The starting design is an antibody Fv that sits across a patch of loops and helices on a MIP18 family-like domain-containing protein. Its structures and the effects of its mutations on binding all come from a prediction model, with nothing measured in the lab.

Target: MIEELSEENVRKILSVVKHPAIDRSLLDLGILKKITVEESRVIITLALPFSGIPKQIEDYLAHSVREPIKNLGYEVEVKTTVMNQEELQKFLAMEKEAWGI

Starting design: VH: EVQLVQSGAEVKKPGESLKISCKGSGYSFTSYYIGWVRQMPGKGLEWMGIIDTDDSDTRYSPSFQGQVTISADKSITTAYLQWSSLKASDTAMYYCARSEANSLAFAFDLWGQGTLVTVSS VL: DIVMTQTPLSSPVTLGQPASISCRSSQSLLYFFREDSLSWLQQRPGQPPRLLIYEVSKRASGVPDRFSGSGAGTDFTLKISRVEAEDVGVYYCMQAARYPFTFGGGTKVEIK

Predicted structure:
Amino acid sequence: MIEELSEENVRKILSVVKHPAIDRSLLDLGILKKITVEESRVIITLALPFSGIPKQIEDYLAHSVREPIKNLGYEVEVKTTVMNQEELQKFLAMEKEAWGI
Amino acid sequence: EVQLVQSGAEVKKPGESLKISCKGSGYSFTSYYIGWVRQMPGKGLEWMGIIDTDDSDTRYSPSFQGQVTISADKSITTAYLQWSSLKASDTAMYYCARSEANSLAFAFDLWGQGTLVTVSS
Amino acid sequence: DIVMTQTPLSSPVTLGQPASISCRSSQSLLYFFREDSLSWLQQRPGQPPRLLIYEVSKRASGVPDRFSGSGAGTDFTLKISRVEAEDVGVYYCMQAARYPFTFGGGTKVEIK
Repeated sequence: MIEELSEENVRKILSVVKHPAIDRSLLDLGILKKITVEESRVIITLALPFSGIPKQIEDYLAHSVREPIKNLGYEVEVKTTVMNQEELQKFLAMEKEAWGI
Repeated sequence: EVQLVQSGAEVKKPGESLKISCKGSGYSFTSYYIGWVRQMPGKGLEWMGIIDTDDSDTRYSPSFQGQVTISADKSITTAYLQWSSLKASDTAMYYCARSEANSLAFAFDLWGQGTLVTVSS
Repeated sequence: DIVMTQTPLSSPVTLGQPASISCRSSQSLLYFFREDSLSWLQQRPGQPPRLLIYEVSKRASGVPDRFSGSGAGTDFTLKISRVEAEDVGVYYCMQAARYPFTFGGGTKVEIK
């Protein structure tokens, strides 16, 4: 258990969280975009490759990053945004590589 | 028995309001989304929107955003589709259908019997 | 919006013979998740739709094994290995990869 919570510590904890279907971490895919640590609260921003992602998938991703930090006793807020073009191209290249095609 | 039972057929005039219902029974209502699907006479299926019955988070097709209201009352395991002012072009069959909220794979695995709405002067 | 294009519009079939229905999406359904969010529905005359196939190829409960689904990416197929009288109706593909969810235009299967 990490007793001191910093942006770097949160990033390290979440670095092992993988996408449910792509054999890559959310961090490597660029989905885990931003982490902000306040006194008792962590704000995590997820960047998604397009708008219109079904709610059950958004909820799954949010749950996967919330739970490790919530289990340390912090309040967690998860926000979502849409990737810009550069982020999207990086994601698509990594997704294609991970599929082995 | 697991089922979705919709309210009965409606005959309305343009400009009237309407609220139709979809009651789920025999299953954990808040474990499923409820979606609404329109089928105009002689036409195919159109997705109108969907609601998470647990927290009431609602998503609409752009074609129906602002045209209808989707809601649910989980205390009576019922979802609703509502118009504030009906048009003749709202004449159609309306179906509710459920999809398991805890699954990454979305599919409408159970459908209501449909509610025929006729709007004519 | 993802446009789902079904062919043929009508499929008259002799009893006991196979039927094949094609569904093509305007965008890949594999894009964010490897598993395609593609399902097939059957609507018998005068009845609500019924789920036949989900996740491209998985049969829903109570669906006979003469129904099979296949495909990936943008091209999907529903096959009925031996058409029976009870299979008459309209078949729709549906994508749920992105809002708005969209259906194909339908394929009418009928006995000739």

Numbering runs sequentially along each chain, not by an antibody scheme. Binder residues are marked VH or VL, and unmarked residues are the target's.

VL F32, in CDR-L1, nestles in a mostly hydrophobic pocket formed by H19, I31, P49, F50, I57, L61 and F91. CDR-L3 lies along the loop from F50 to P54. In the helix that follows, K55 meets the CDR-H2 aspartates VH D52, VH D55 and VH D57, while Q56 sits between CDR-H1 and CDR-H3. This design is the first incumbent, the running best on which each candidate is built and against which it is judged.

The first candidate, VH Y33->N/L104->S, ranks worse. In CDR-H1, the tyrosine lies against Q56 and hydrogen-bonds to its backbone, whereas asparagine hardly reaches it. In CDR-H3, serine still meets P20 and Y60, but offers less nonpolar surface than leucine. Either loss of bulk could be responsible.

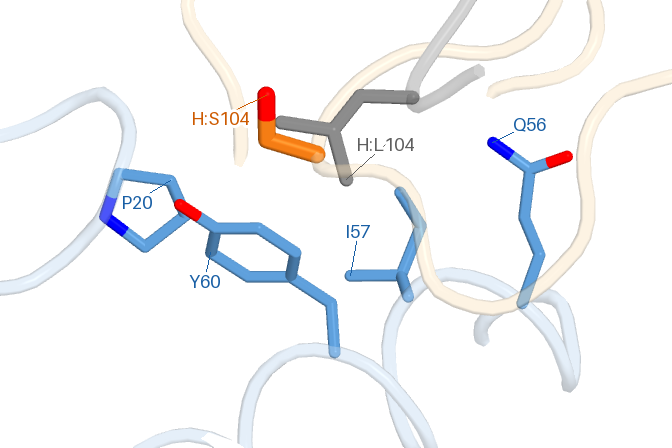
VH L104->S beside P20, Q56, I57 and Y60, with the old side chain gray, the new one orange and target residues blue. These views use one predicted model apiece and draw its polar contacts as dashes; the discussion ignores those that don't recur across predictions.

VH Y33->F/F106->P is predicted to be beneficial and becomes the incumbent. Without its hydroxyl, the VH 33 ring gives up a hydrogen bond but rests on both K55 and Q56. Proline at VH 106 touches P54, Q56 and I57, where phenylalanine meets only Q56. VH S99 and the backbone of VH E100 also gain hydrogen bonds to Q56, so proline may settle CDR-H3 into a better shape, though the two mutations' contributions cannot be separated.

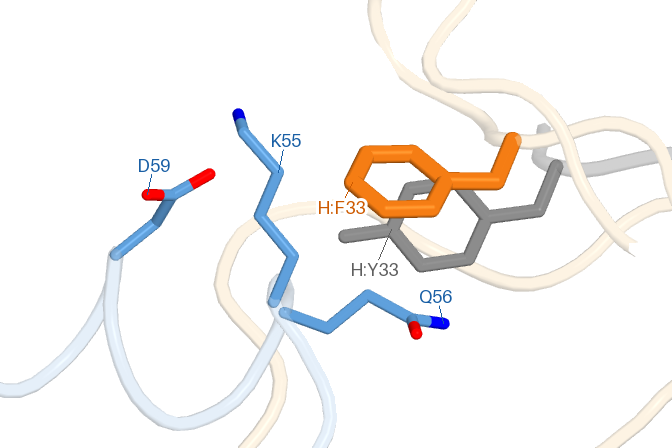
VH Y33->F with K55, Q56 and D59.

VH D52->E/VL F33->I ranks far worse. Glutamate keeps the negative charge but not the salt bridge to K55, perhaps because it is too long, and VH D55 and VH D57 lose their contacts with that lysine too. In CDR-L1, isoleucine touches I57 where phenylalanine touches H19. The disturbance around K55 is a plausible cause.

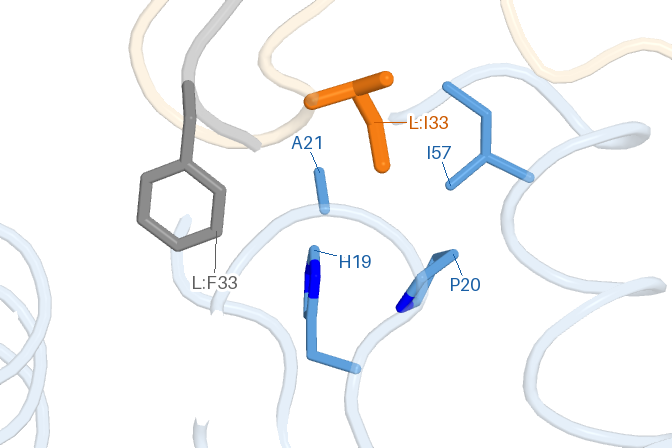
VL F33->I near H19, P20, A21 and I57, with the old binder overlaid on the new pose.

VH D52->G/VL S37->Q is predicted to be neutral, so the incumbent stays. Glycine also surrenders a salt bridge to K55, but VH D55 keeps its own and VH D57 forms another. Neighboring aspartates can apparently cover for the missing one. VL 37 goes from grazing I57 to having no lasting contact.

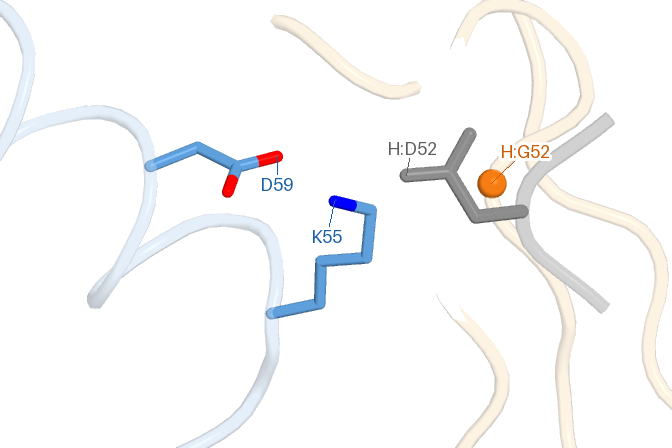
VH D52->G with K55 and D59.

By the model, VH F33->K/VL Y31->V is far less likely to bind. It removes two aromatic rings, one resting on K55 and Q56, the other on I53 and I57. The model cannot place this candidate reliably, so its new contacts are unknown, although a lysine near K55 could be repelled.

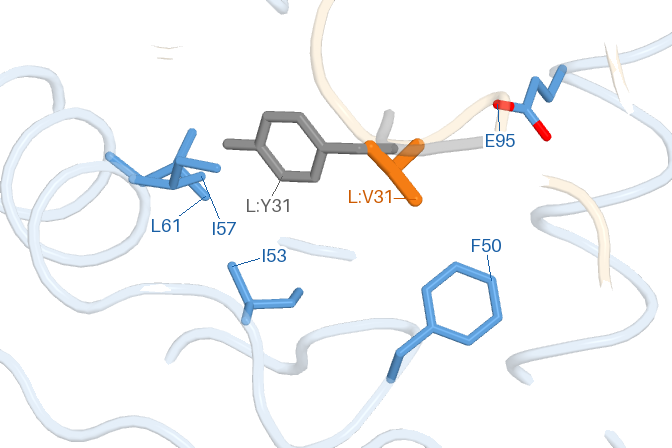
VL Y31->V with F50, I53, I57, L61 and E95.

VH F33->S/VL Y99->I is predicted to be deleterious. Serine only brushes Q56, leaving the ring's packing unreplaced, and the VH E100 hydrogen bond disappears. In CDR-L3, isoleucine preserves the backbone pairing with G52 and the contact with P54, but lacks tyrosine's hydrogen bond to the K55 backbone. A new salt bridge from VH R59 to E58 evidently does not make up the difference.

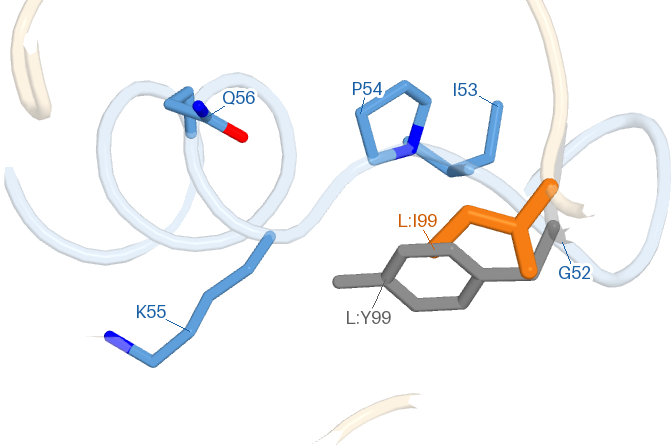
VL Y99->I alongside G52, I53, P54, K55 and Q56.

VH F33->L/VL A96->L ranks about level with the incumbent and is not kept. Leucine at VH 33 covers K55 and Q56 as phenylalanine does, suggesting that nonpolar bulk matters more here than aromaticity. VL 96 stays at the fringe of P54. Elsewhere, the VH E100 hydrogen bond is lost and VH D57 gains a salt bridge to K55.

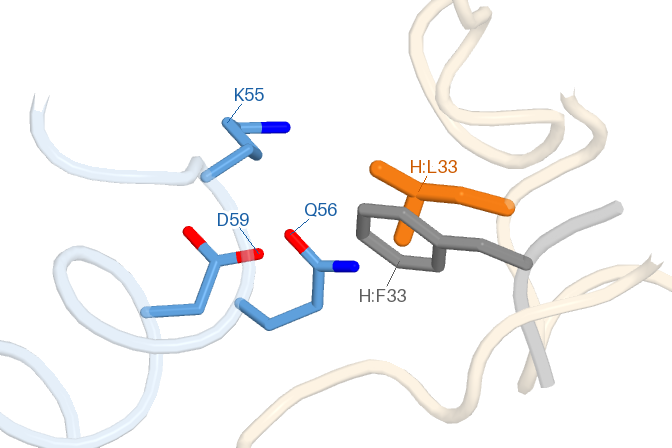
VH F33->L next to K55, Q56 and D59.

VH S99->T/VL F33->L is more likely to bind, by the model, and both mutations are carried forward. Leucine trades the ring's contact with H19 for A21 and I57, nonpolar partners that suit an aliphatic side chain. Threonine drops serine's hydrogen bond to Q56, while VH L104 reaches I57 and VH R59 pairs with E58. Better hydrophobic fit may explain the gain, but neither mutation is tested alone. Isoleucine at VL 33 also reaches I57, and its poor showing may owe more to the accompanying VH D52->E.

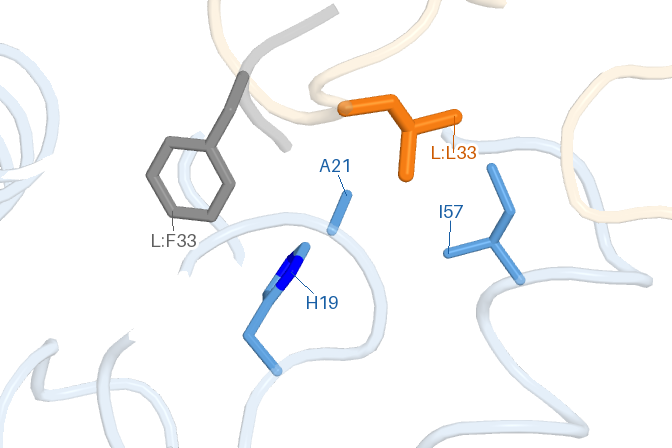
VL F33->L near H19, A21 and I57, with the old binder overlaid on the new pose.

Against this new incumbent, VH F108->Y/VL F32->L is predicted to be neutral and is set aside. Neither ring at VH 108 makes lasting contact with the target. Leucine at VL 32 keeps the backbone hydrogen bond to H19 and still meets P49, I57 and F91, but lets go of I31, F50, I53 and L61. A smaller hydrophobe seems tolerable, possibly helped by a new contact between VL L30 and W99.

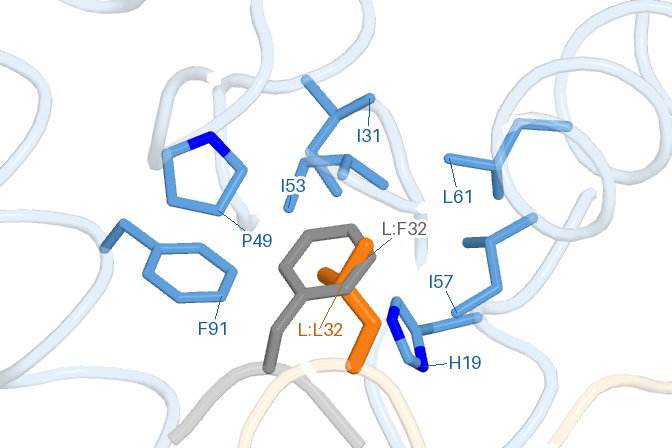
VL F32->L among H19, I31, P49, I53, I57, L61 and F91.

VH D52->L/S103->R is predicted to be strongly deleterious. Leucine touches K55 but cannot pair with its charge, and the salt bridges from VH D55 to K55 and from VH R59 to E58 go as well. Arginine in CDR-H3, like the serine it replaces, scarcely meets Q56, which points to CDR-H2 as the likelier source of trouble.

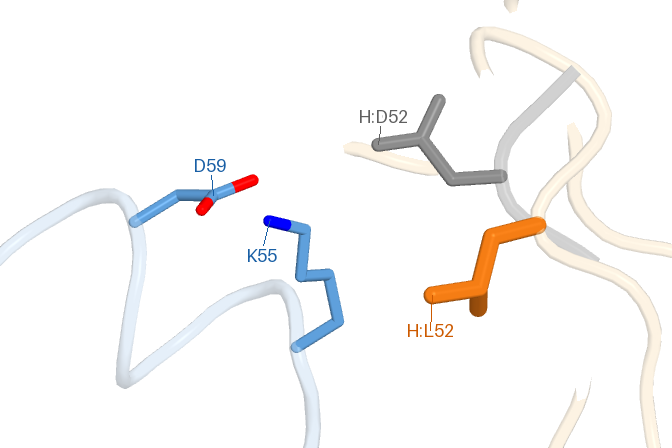
VH D52->L beside K55 and D59.

VH T99->E/VL F32->L ranks about the same as the incumbent, which remains in place. Glutamate makes a hydrogen bond to Q56 that threonine lacks. This time leucine at VL 32 retains only F50 from the pocket and loses the bond to H19. The contacts do not readily explain why so much lost packing costs so little.

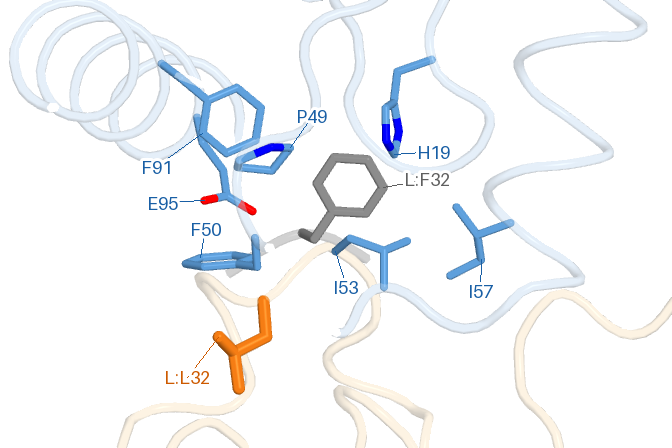
VL F32->L with H19, P49, F50, I53, I57, F91 and E95.

With VH F33->Y/VL F32->E, the model finds binding less likely. Tyrosine lies on K55 and Q56 much as phenylalanine does. Glutamate, however, only skims H19, F50 and I53, and VL R34 comes away from W99. The cost of burying a charge in a greasy pocket is a likely reason, though the tyrosine may contribute.

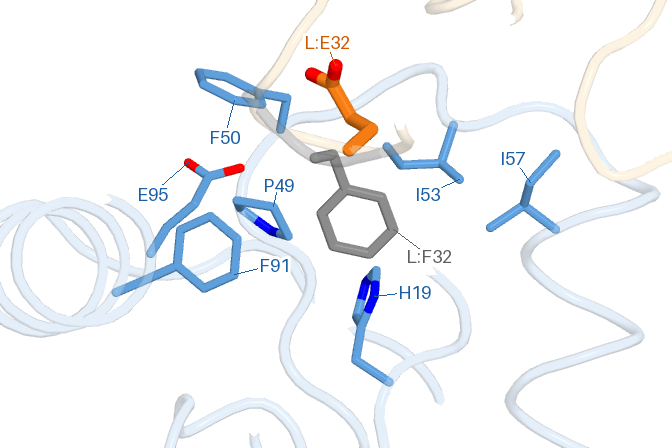
VL F32->E with H19, P49, F50, I53, I57, F91 and E95.

VH L104->Y/VL F32->L ranks much worse. Leucine at VH 104 spans P20, I57 and Y60, but tyrosine keeps only Y60, and both the VH R59 salt bridge and the VH E100 hydrogen bond vanish. VL L32 still occupies much of the pocket. Since it also appears in two neutral candidates, suspicion falls on the bulkier tyrosine.

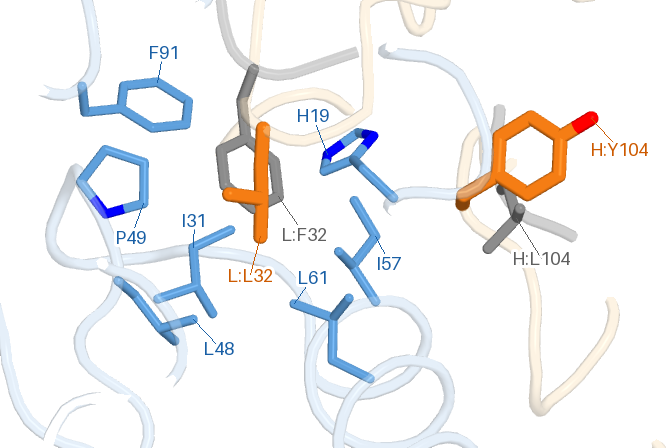
VL F32->L and VH L104->Y with H19, I31, L48, P49, I57, L61 and F91.

The prediction for VH F33->R/VL A97->K is strongly deleterious. Long, positive side chains replace the ring on K55 and Q56 and a small CDR-L3 alanine at the edge of F50, G52 and P54. No trustworthy pose emerges, so crowding and repulsion from K55 remain conjectures.

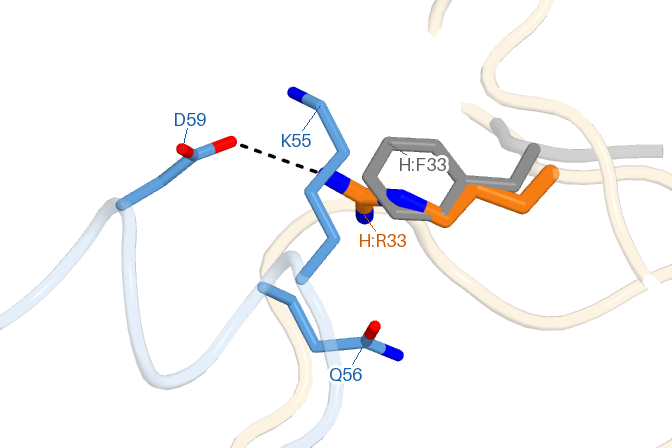
VH F33->R with K55, Q56 and D59.

VH D52->T/D57->I is, by the model, far less likely to bind. Both new side chains touch K55, but neither is charged, and the lysine loses its salt bridges to VH 52 and VH D55. Unlike in the glycine candidate, no aspartate remains at VH 57 to step in, which may account for the difference.

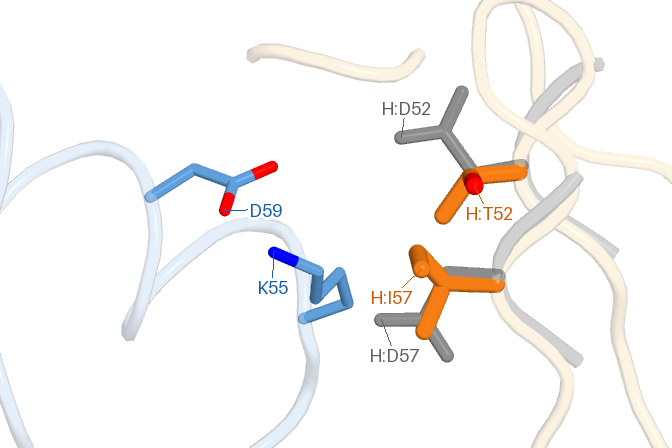
VH D52->T/D57->I beside K55 and D59.

The best design overall combines VH Y33->F/S99->T/F106->P with VL F33->L. It ranks far better than the start, and its predicted interface is moderately confident.

Final design: VH: EVQLVQSGAEVKKPGESLKISCKGSGYSFTSYFIGWVRQMPGKGLEWMGIIDTDDSDTRYSPSFQGQVTISADKSITTAYLQWSSLKASDTAMYYCARTEANSLAPAFDLWGQGTLVTVSS VL: DIVMTQTPLSSPVTLGQPASISCRSSQSLLYFLREDSLSWLQQRPGQPPRLLIYEVSKRASGVPDRFSGSGAGTDFTLKISRVEAEDVGVYYCMQAARYPFTFGGGTKVEIK

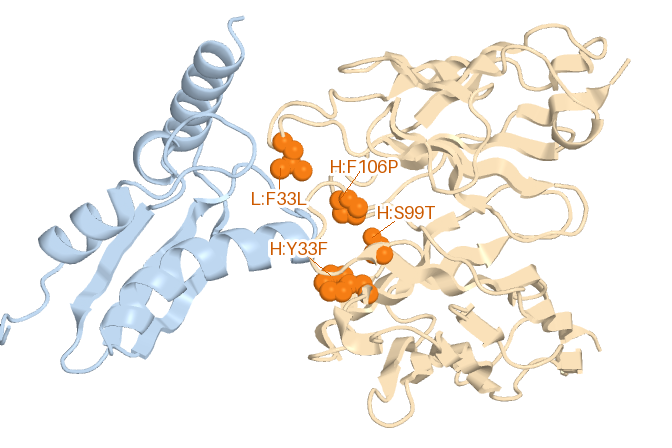
The final complex, with the target pale blue, the binder pale orange and side chains that differ from the start as orange spheres.

The predictions favor a binder that meets K55 with short acidic side chains, here VH D52 and VH D55 with VH D57 in reserve. Every candidate seen to lose the VH D55 salt bridge ranks far worse. They also favor a sizeable nonpolar residue, phenylalanine or leucine, at VH 33 over K55 and Q56, and either of those at VL 32 in the hydrophobic pocket.

Around I57, the favored combination is leucine at VH 104, proline at VH 106 and leucine at VL 33, while VL Y99 holds the target backbone at G52 and K55. Because the mutations come in pairs, each preference is an inference. With that caution, the predictions argue against small polar or positive residues at VH 33, glutamate at VL 32, tyrosine at VH 104, and CDR-H2 changes that leave K55 without a salt bridge.